Nanobody design against an archaeal TusA family sulfurtransferase

A cysteine in a loop, followed by a proline, is the most distinctive residue of this site on an archaeal sulfurtransferase of the TusA family. The loop leads into a helix that mixes hydrophobic side chains with lysines, and a second helical stretch completes the surface. All structures and binding changes described here are computational predictions, not experimental observations.

Target sequence: MKEHNDELDCSGMNCPLPILKTKMKIDTMDNGDVLRVIATDPGACNDMPAWTSRVGHELVESCEEGDKFVFYIRKGE

Starting nanobody: EVQLLESGGGEVQPGGSLRLSCAASGFISSIVAMSWYRQAPGKQREWVSTITKDGLIFYAESVKGRFTISRDNAKNTLYLQMSSLRAEDTAVYYCAAVTDNSNADYSSGDELYDYWGQGTLVTVKP

The two are predicted to dock like this:
Amino acid sequence: MKEHNDELDCSGMNCPLPILKTKMKIDTMDNGDVLRVIATDPGACNDMPAWTSRVGHELVESCEEGDKFVFYIRKGE
Amino acid sequence: EVQLLESGGGEVQPGGSLRLSCAASGFISSIVAMSWYRQAPGKQREWVSTITKDGLIFYAESVKGRFTISRDNAKNTLYLQMSSLRAEDTAVYYCAAVTDNSNADYSSGDELYDYWGQGTLVTVKP
Repeated sequence: MKEHNDELDCSGMNCPLPILKTKMKIDTMDNGDVLRVIATDPGACNDMPAWTSRVGHELVESCEEGDKFVFYIRKGE
Repeated sequence: EVQLLESGGGEVQPGGSLRLSCAASGFISSIVAMSWYRQAPGKQREWVSTITKDGLIFYAESVKGRFTISRDNAKNTLYLQMSSLRAEDTAVYYCAAVTDNSNADYSSGDELYDYWGQGTLVTVKP
């Protein structure tokens, strides 16, 4: 498990909930903090990279763990 | 407290267009995102589109290229411009809002949305 400052479990949720919850959670965090996000919706695999790139966060790592997708997102400025 | 009121629904021929409106009133400064959902008879409520306070826009795959979400901040009104309408678009359309009172850690579904409108019916004739 990669180092992170907080975690958000979006298992069982479909678009737009993983992105909305991730945005809301990151807005409470400090710049440079890393959020570990867990999702099961395959749509998140496209949405997370697109969203993080657009808003200036860094997708540090993404991986599959069994039936789940895991994203490590560092809050940008 | 926030109140949401949809309007603009009606009957339309296939291939036609409609524009839905959702007027927001009350403590609207707390809103962080607004979404359109729809529910056809006998089906579960389905997400259509979302716009966030900072202007990010997302669409369900089934409506991409046909529907456009937008917001008029001066009128506190959310819009859904629907074009190339099909029979499967027939549904009651709901406006919903997420506020800064929502807790991302605990919300696991539709309860992330604090407020919902009463709905406006769109019927696409066969």

Numbering runs sequentially along each chain, without an antibody scheme. At the start, the binder's framework residue W47 rests against target C15 and P16. CDR2 meets target I19, L20, K23, R54 and V55, while CDR3 lies along the target helix from L17 to K25. Mutations are always in the binder, and each variant is built from and compared with the template, the best design so far.

1. S102N/Y113F is predicted to bind worse than the starting template. In CDR3, N102 gives up a faint contact with target M24, while F113, lacking the tyrosine hydroxyl, settles against target L20. Binder A104 loses its backbone hydrogen bond to target K21, and binder D105 its salt bridge to target K25. These polar losses may outweigh the new packing.

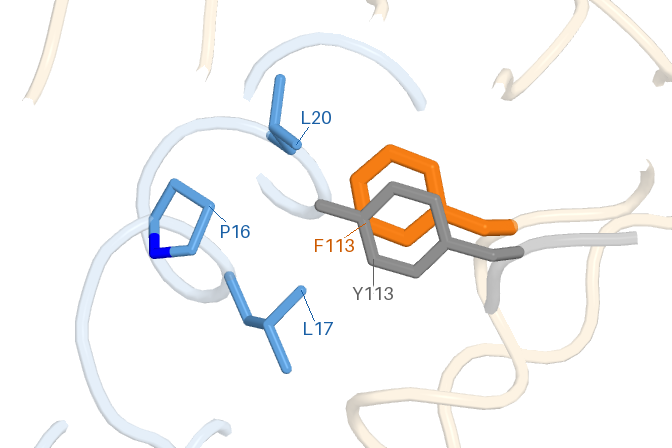
Y113F beside target P16, L17 and L20, with the old side chain in gray, the new one in orange and target residues in blue. In every panel, a dashed line is a polar contact in that particular model; a bond that most other predictions lack is treated as absent in the text.

2. A33G/G109I/Y113P is a far poorer predicted binder. In the template, A33 of CDR1 grazes target L20, and G109 and Y113 of CDR3 lie near target L17. The variant cannot be placed reliably. Adding or removing glycine and introducing proline all alter backbone freedom, so distorted loops are a plausible cause.

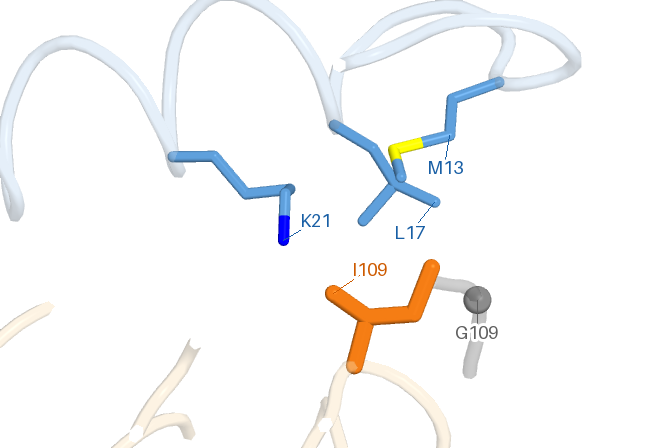
G109I with target M13, L17 and K21, the variant overlaid on the template's pose.

3. With L56K/S108N/Y113H, predicted binding is much weaker. L56 in CDR2 had leaned on target R54 and V55, whereas the two CDR3 residues made only glancing contacts. No dependable complex emerges. A lysine beside target R54 could be repelled, but its effect cannot be separated from the other mutations.

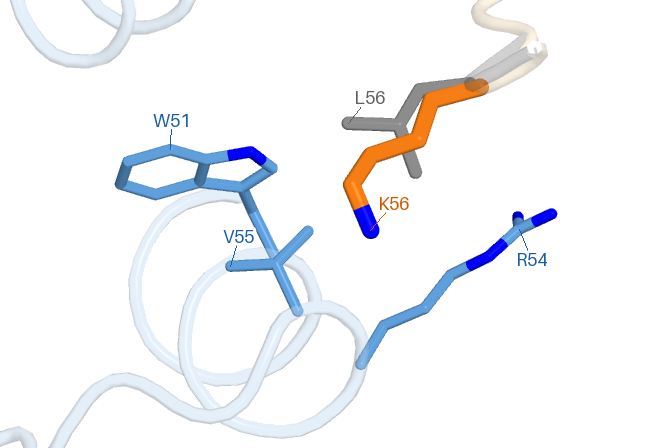
L56K with target W51, R54 and V55, the variant overlaid on the template's pose.

4. D54E/S108W leaves predicted binding about the same, and the template stays. E54 in CDR2 keeps the salt bridge to target K23, suggesting that this pairing tolerates a longer acid. W108 only brushes target M13, so its large ring seems to find little to cover.

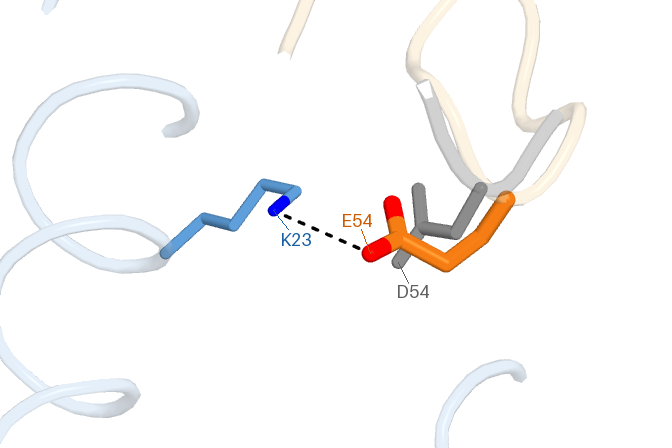
D54E next to target K23.

5. Y113M greatly underperforms in silico. The tyrosine only skims target P16, L17 and L20, yet replacing it alone leaves the binding mode uncertain. Such light contacts do not explain the loss, although the residue may help hold CDR3 in shape.

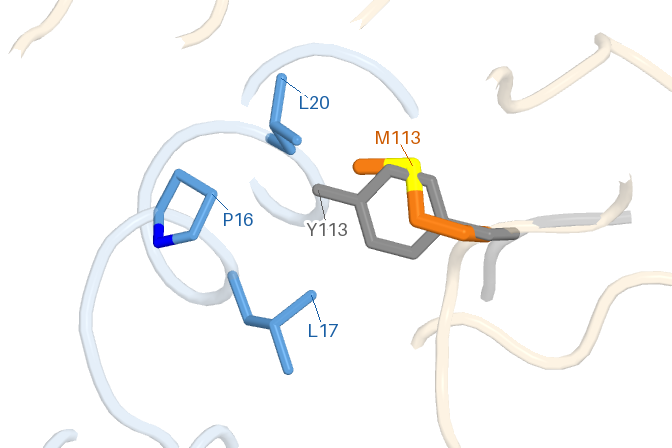
Y113M near target P16, L17 and L20.

6. S107F/L112K is predicted to bind far worse. In the template's CDR3, S107 forms a backbone hydrogen bond with target K21, and L112 nestles among target L17, L20, K21 and M24. The variant has no trustworthy placement. A positive charge in that greasy patch, next to a lysine, is a likely problem, though F107 may contribute.

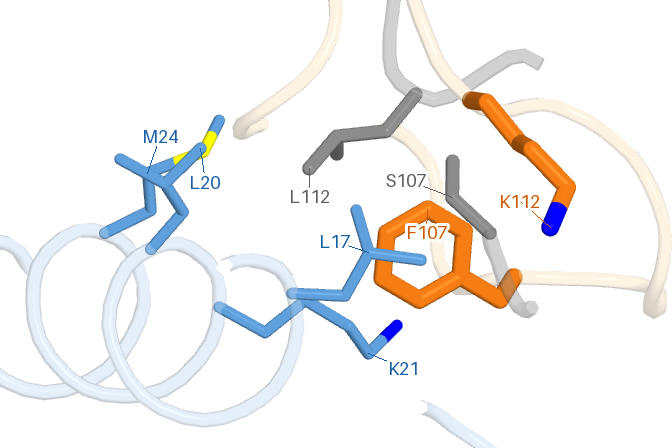
S107F/L112K with target L17, L20, K21 and M24, the variant overlaid on the template's pose.

7. K53S/F58M is a better predicted binder and becomes the template. In CDR2, K53 had no lasting contact, whereas S53 hydrogen bonds to target K23. Flexible M58 keeps the phenylalanine's contact with target I19 and also reaches C15 and P16. Binder D54 gains hydrogen bonds to target W51 and R54, and binder V32 meets target K23, though binder T50 leaves target L20. Either mutation could be responsible, the first perhaps by removing a like charge near target K23.

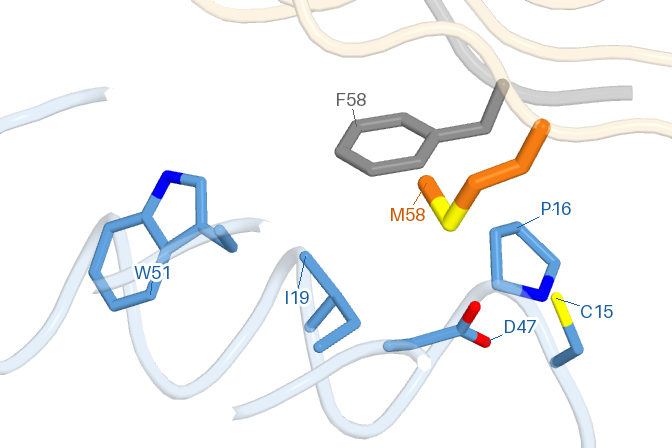
F58M among target C15, P16, I19, D47 and W51.

8. For A33W/D54M/S102F, predicted binding is far weaker than for the new template. A33 had fitted against target L20, and S102 against target M24. D54 had tied CDR2 to target K23, W51, R54 and V55. With no reliable structure, the cause is a guess: methionine cannot keep the salt bridge, and the new rings may crowd the helix.

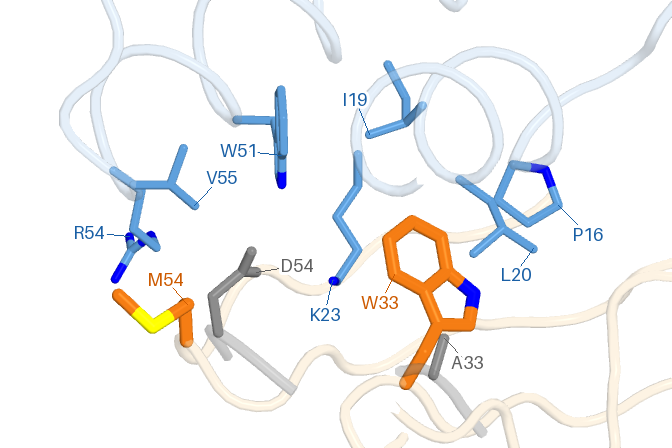
A33W/D54M with target P16, I19, L20, K23, W51, R54 and V55.

9. D100Y/G109A roughly matches the template in silico and is not kept. Where D100 of CDR3 had no stable partner, Y100 lies against target D27 and hydrogen bonds to it. A109, like the glycine, only grazes target L17. Other contacts with target K21 and M24 are reshuffled and packing on target K25 is lost, so gains and losses may cancel.

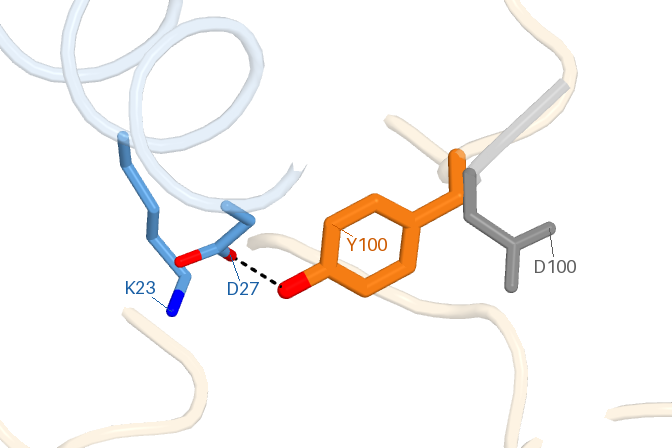
D100Y beside target K23 and D27.

10. T50L/S108Y/G109M is predicted to bind worse. All three side chains grow, yet they touch less: L50 in CDR2 loosens the threonine's contact with target P16, and Y108 and M109 lose their predecessors' light contacts. Binder S53 also loses its hydrogen bond to target K23, and CDR1 contacts with target L20 and K23 lapse. The added bulk may shift how the binder sits.

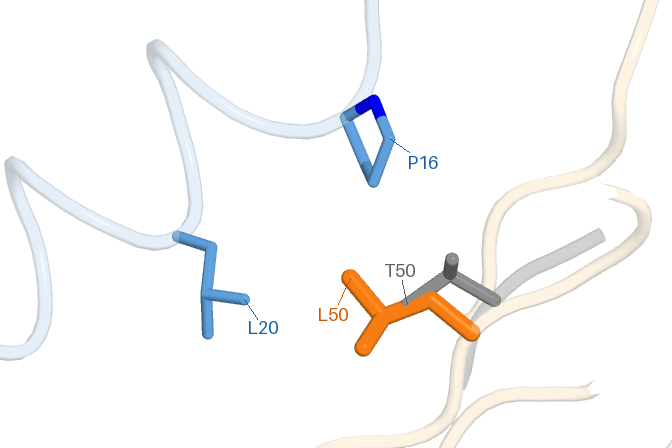
T50L near target P16 and L20.

11. S53Q/S107V/Y113L underperforms by a wide margin in silico. The longer Q53 does not reproduce the serine's hydrogen bond to target K23, and L113 loses the tyrosine's faint touch on target P16 and L20. Binder M58 also slips off target C15. V107 retains the backbone hydrogen bond to target K21, so suspicion falls more on the other two mutations.

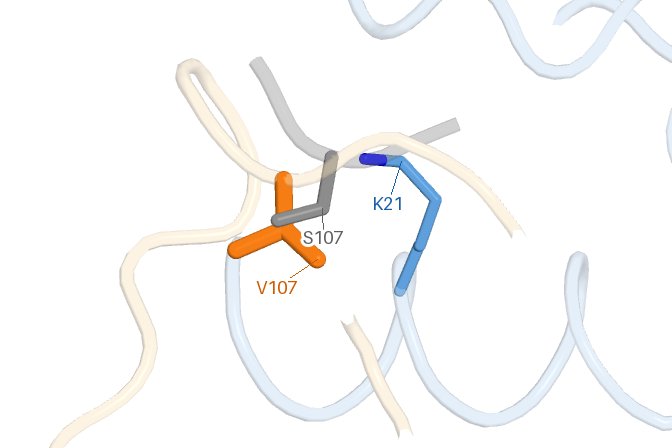
S107V next to target K21.

12. V98Y/A104V is a poorer predicted binder. In CDR3, Y98 contacts target L20 where the valine had met M24. V104 keeps the backbone hydrogen bond to target K21 but loses the alanine's packing there. The bond from binder S53 to target K23 disappears too, suggesting that the larger residues disturb the fit along the helix.

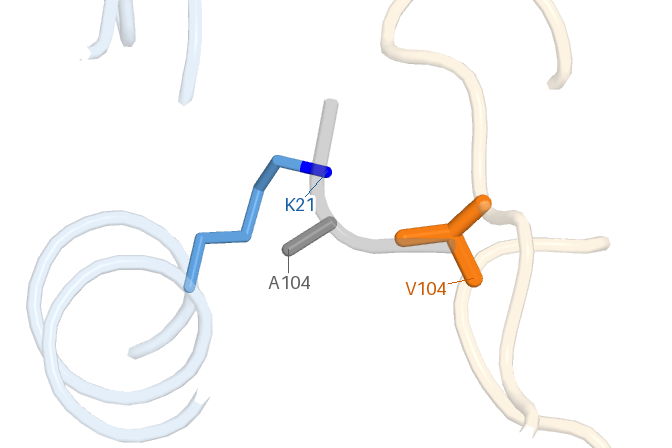
A104V with target K21, the template overlaid on the variant's pose.

13. D54Y/S102W makes predicted binding much weaker. It replaces the acid paired with target K23 and the small serine against target M24, and no credible pose results. As in variant 8, lost charge and added bulk are both plausible causes.

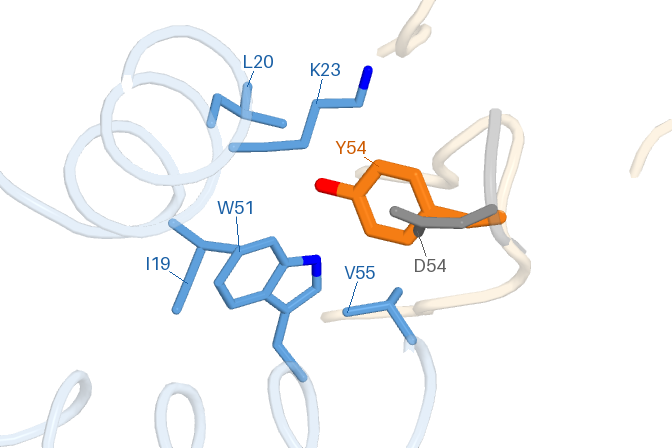
D54Y among target I19, L20, K23, W51 and V55.

14. D100Y/A104S/S108D outperforms the template in silico and replaces it. Y100 again engages target D27. S104 keeps the backbone hydrogen bond to target K21 while its packing moves to target M24, and D108 firms up a marginal contact with target M13. The gain comes despite losing the salt bridge from binder D105 to target K25. D100Y brought no net benefit in variant 9, so its new companions probably matter, but neither is tested alone.

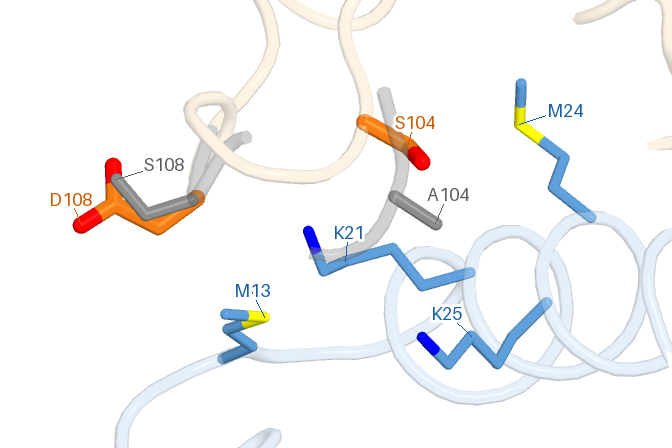
A104S/S108D with target M13, K21, M24 and K25.

15. With L56F, predicted binding is stronger, and the mutation is carried forward. The template's leucine rests on target A50 and W51. Phenylalanine keeps both and extends to target I19, D47 and R54, while binder G55 gains a backbone hydrogen bond to target R54. This single change earns the credit, probably because a broad ring better fills the space between the target's helices.

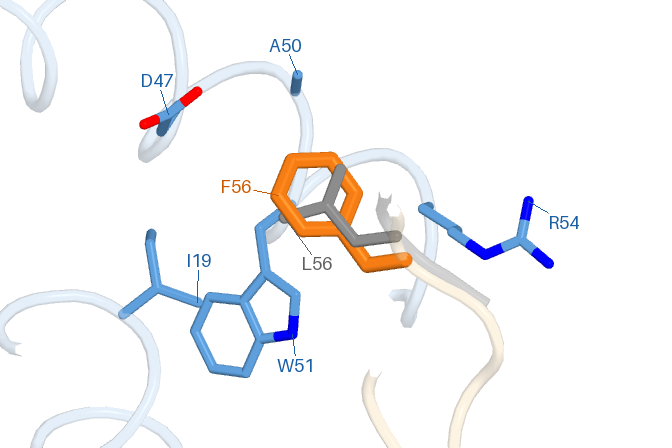
L56F among target I19, D47, A50, W51 and R54.

16. D105W/Y113E is predicted to bind worse. W105 reaches target M24 from a position that was idle in this template, but binder S104 loses its own contact there. E113 no longer touches target P16, L17 or L20. The tryptophan may merely trade one contact for another, while an acid seems a poor substitute for tyrosine beside a hydrophobic patch.

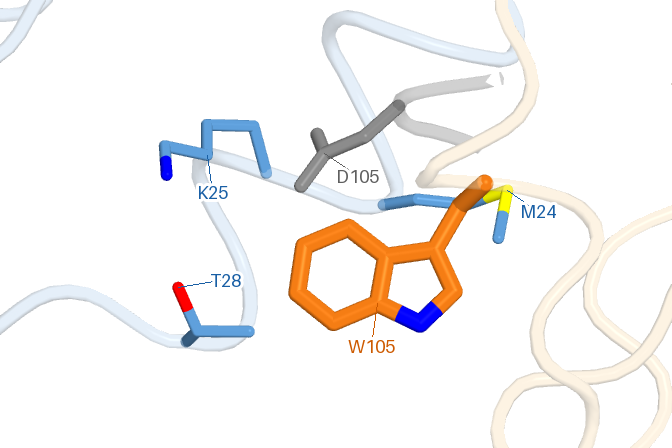
D105W with target M24, K25 and T28, the template overlaid on the variant's pose.

17. T50F/F56M is a much poorer predicted binder. F50 spreads from target P16 onto I19 and L20, but M56 retains only target W51 and R54. Binder D54 loses its hydrogen bonds to those same residues, and binder A33 parts from target L20. Removing one ring may leave a gap, and adding the other may wedge CDR2 out of position.

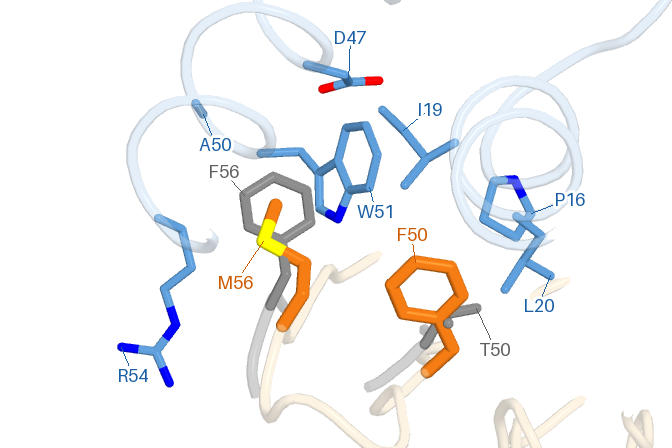
T50F/F56M with target P16, I19, L20, D47, A50, W51 and R54.

18. M58D/G109S underperforms in silico. M58 had covered target C15, P16, I19 and D47. Aspartate gives up that packing and brings a negative charge close to target D47, which probably repels it. S109 still just brushes target L17, although nearby binder S107 loses its backbone hydrogen bond to target K21.

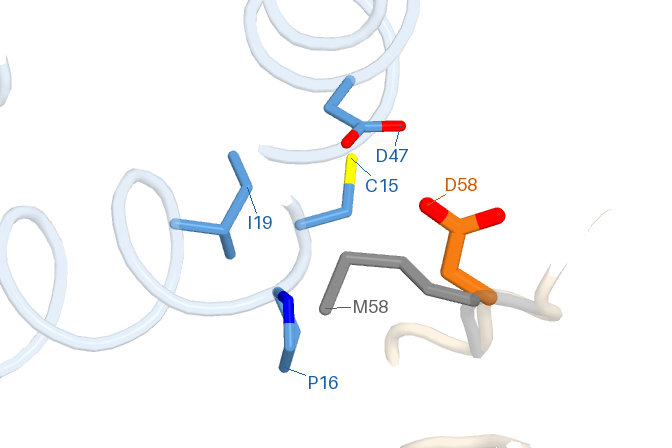
M58D near target C15, P16, I19 and D47.

The best design overall is variant 15, which carries K53S/L56F/F58M/D100Y/A104S/S108D. It is predicted to bind far better than the starting nanobody, and its interface is modelled with confidence.

Final nanobody: EVQLLESGGGEVQPGGSLRLSCAASGFISSIVAMSWYRQAPGKQREWVSTITSDGFIMYAESVKGRFTISRDNAKNTLYLQMSSLRAEDTAVYYCAAVTYNSNSDYSDGDELYDYWGQGTLVTVKP

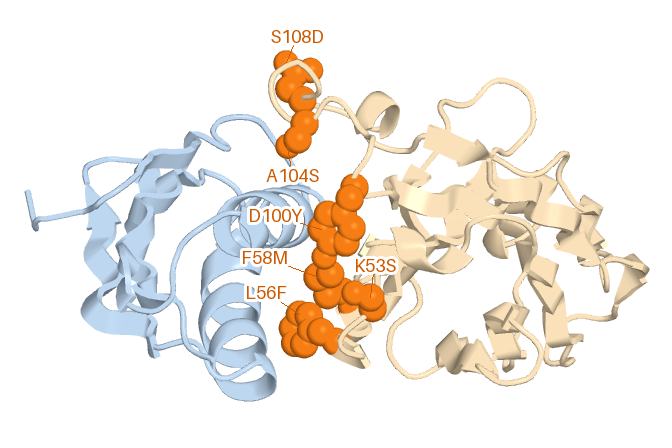
The whole final complex, with the target in pale blue, the binder in pale orange and side chains that differ from the start as orange spheres.

The predictions favor hydrophobic cover over the target's cysteine loop and the adjoining helices. Binder W47 and a flexible M58 cover target C15 and P16, an aromatic ring at binder position 56 sits by target I19 and W51, and binder L112 covers target L17 and L20. Of the improvements, only L56F is demonstrated on its own.

Around this core, the favored designs present a serine at 53 and an acid at 54 to target K23. Their CDR3 holds target K21 through backbone hydrogen bonds from small residues at 104 and 107, with binder V98, Y100 and D108 meeting target M24, D27 and M13 respectively.

The predictions also favor keeping binder Y113 despite its light contacts, since every variant that replaces it fares worse. On the weaker evidence of combined mutations, they argue against lysine at binder positions 56 or 112, an acid at 58, loss of the acid at 54, and bulky side chains at 33, 50, 98, 102 or 109.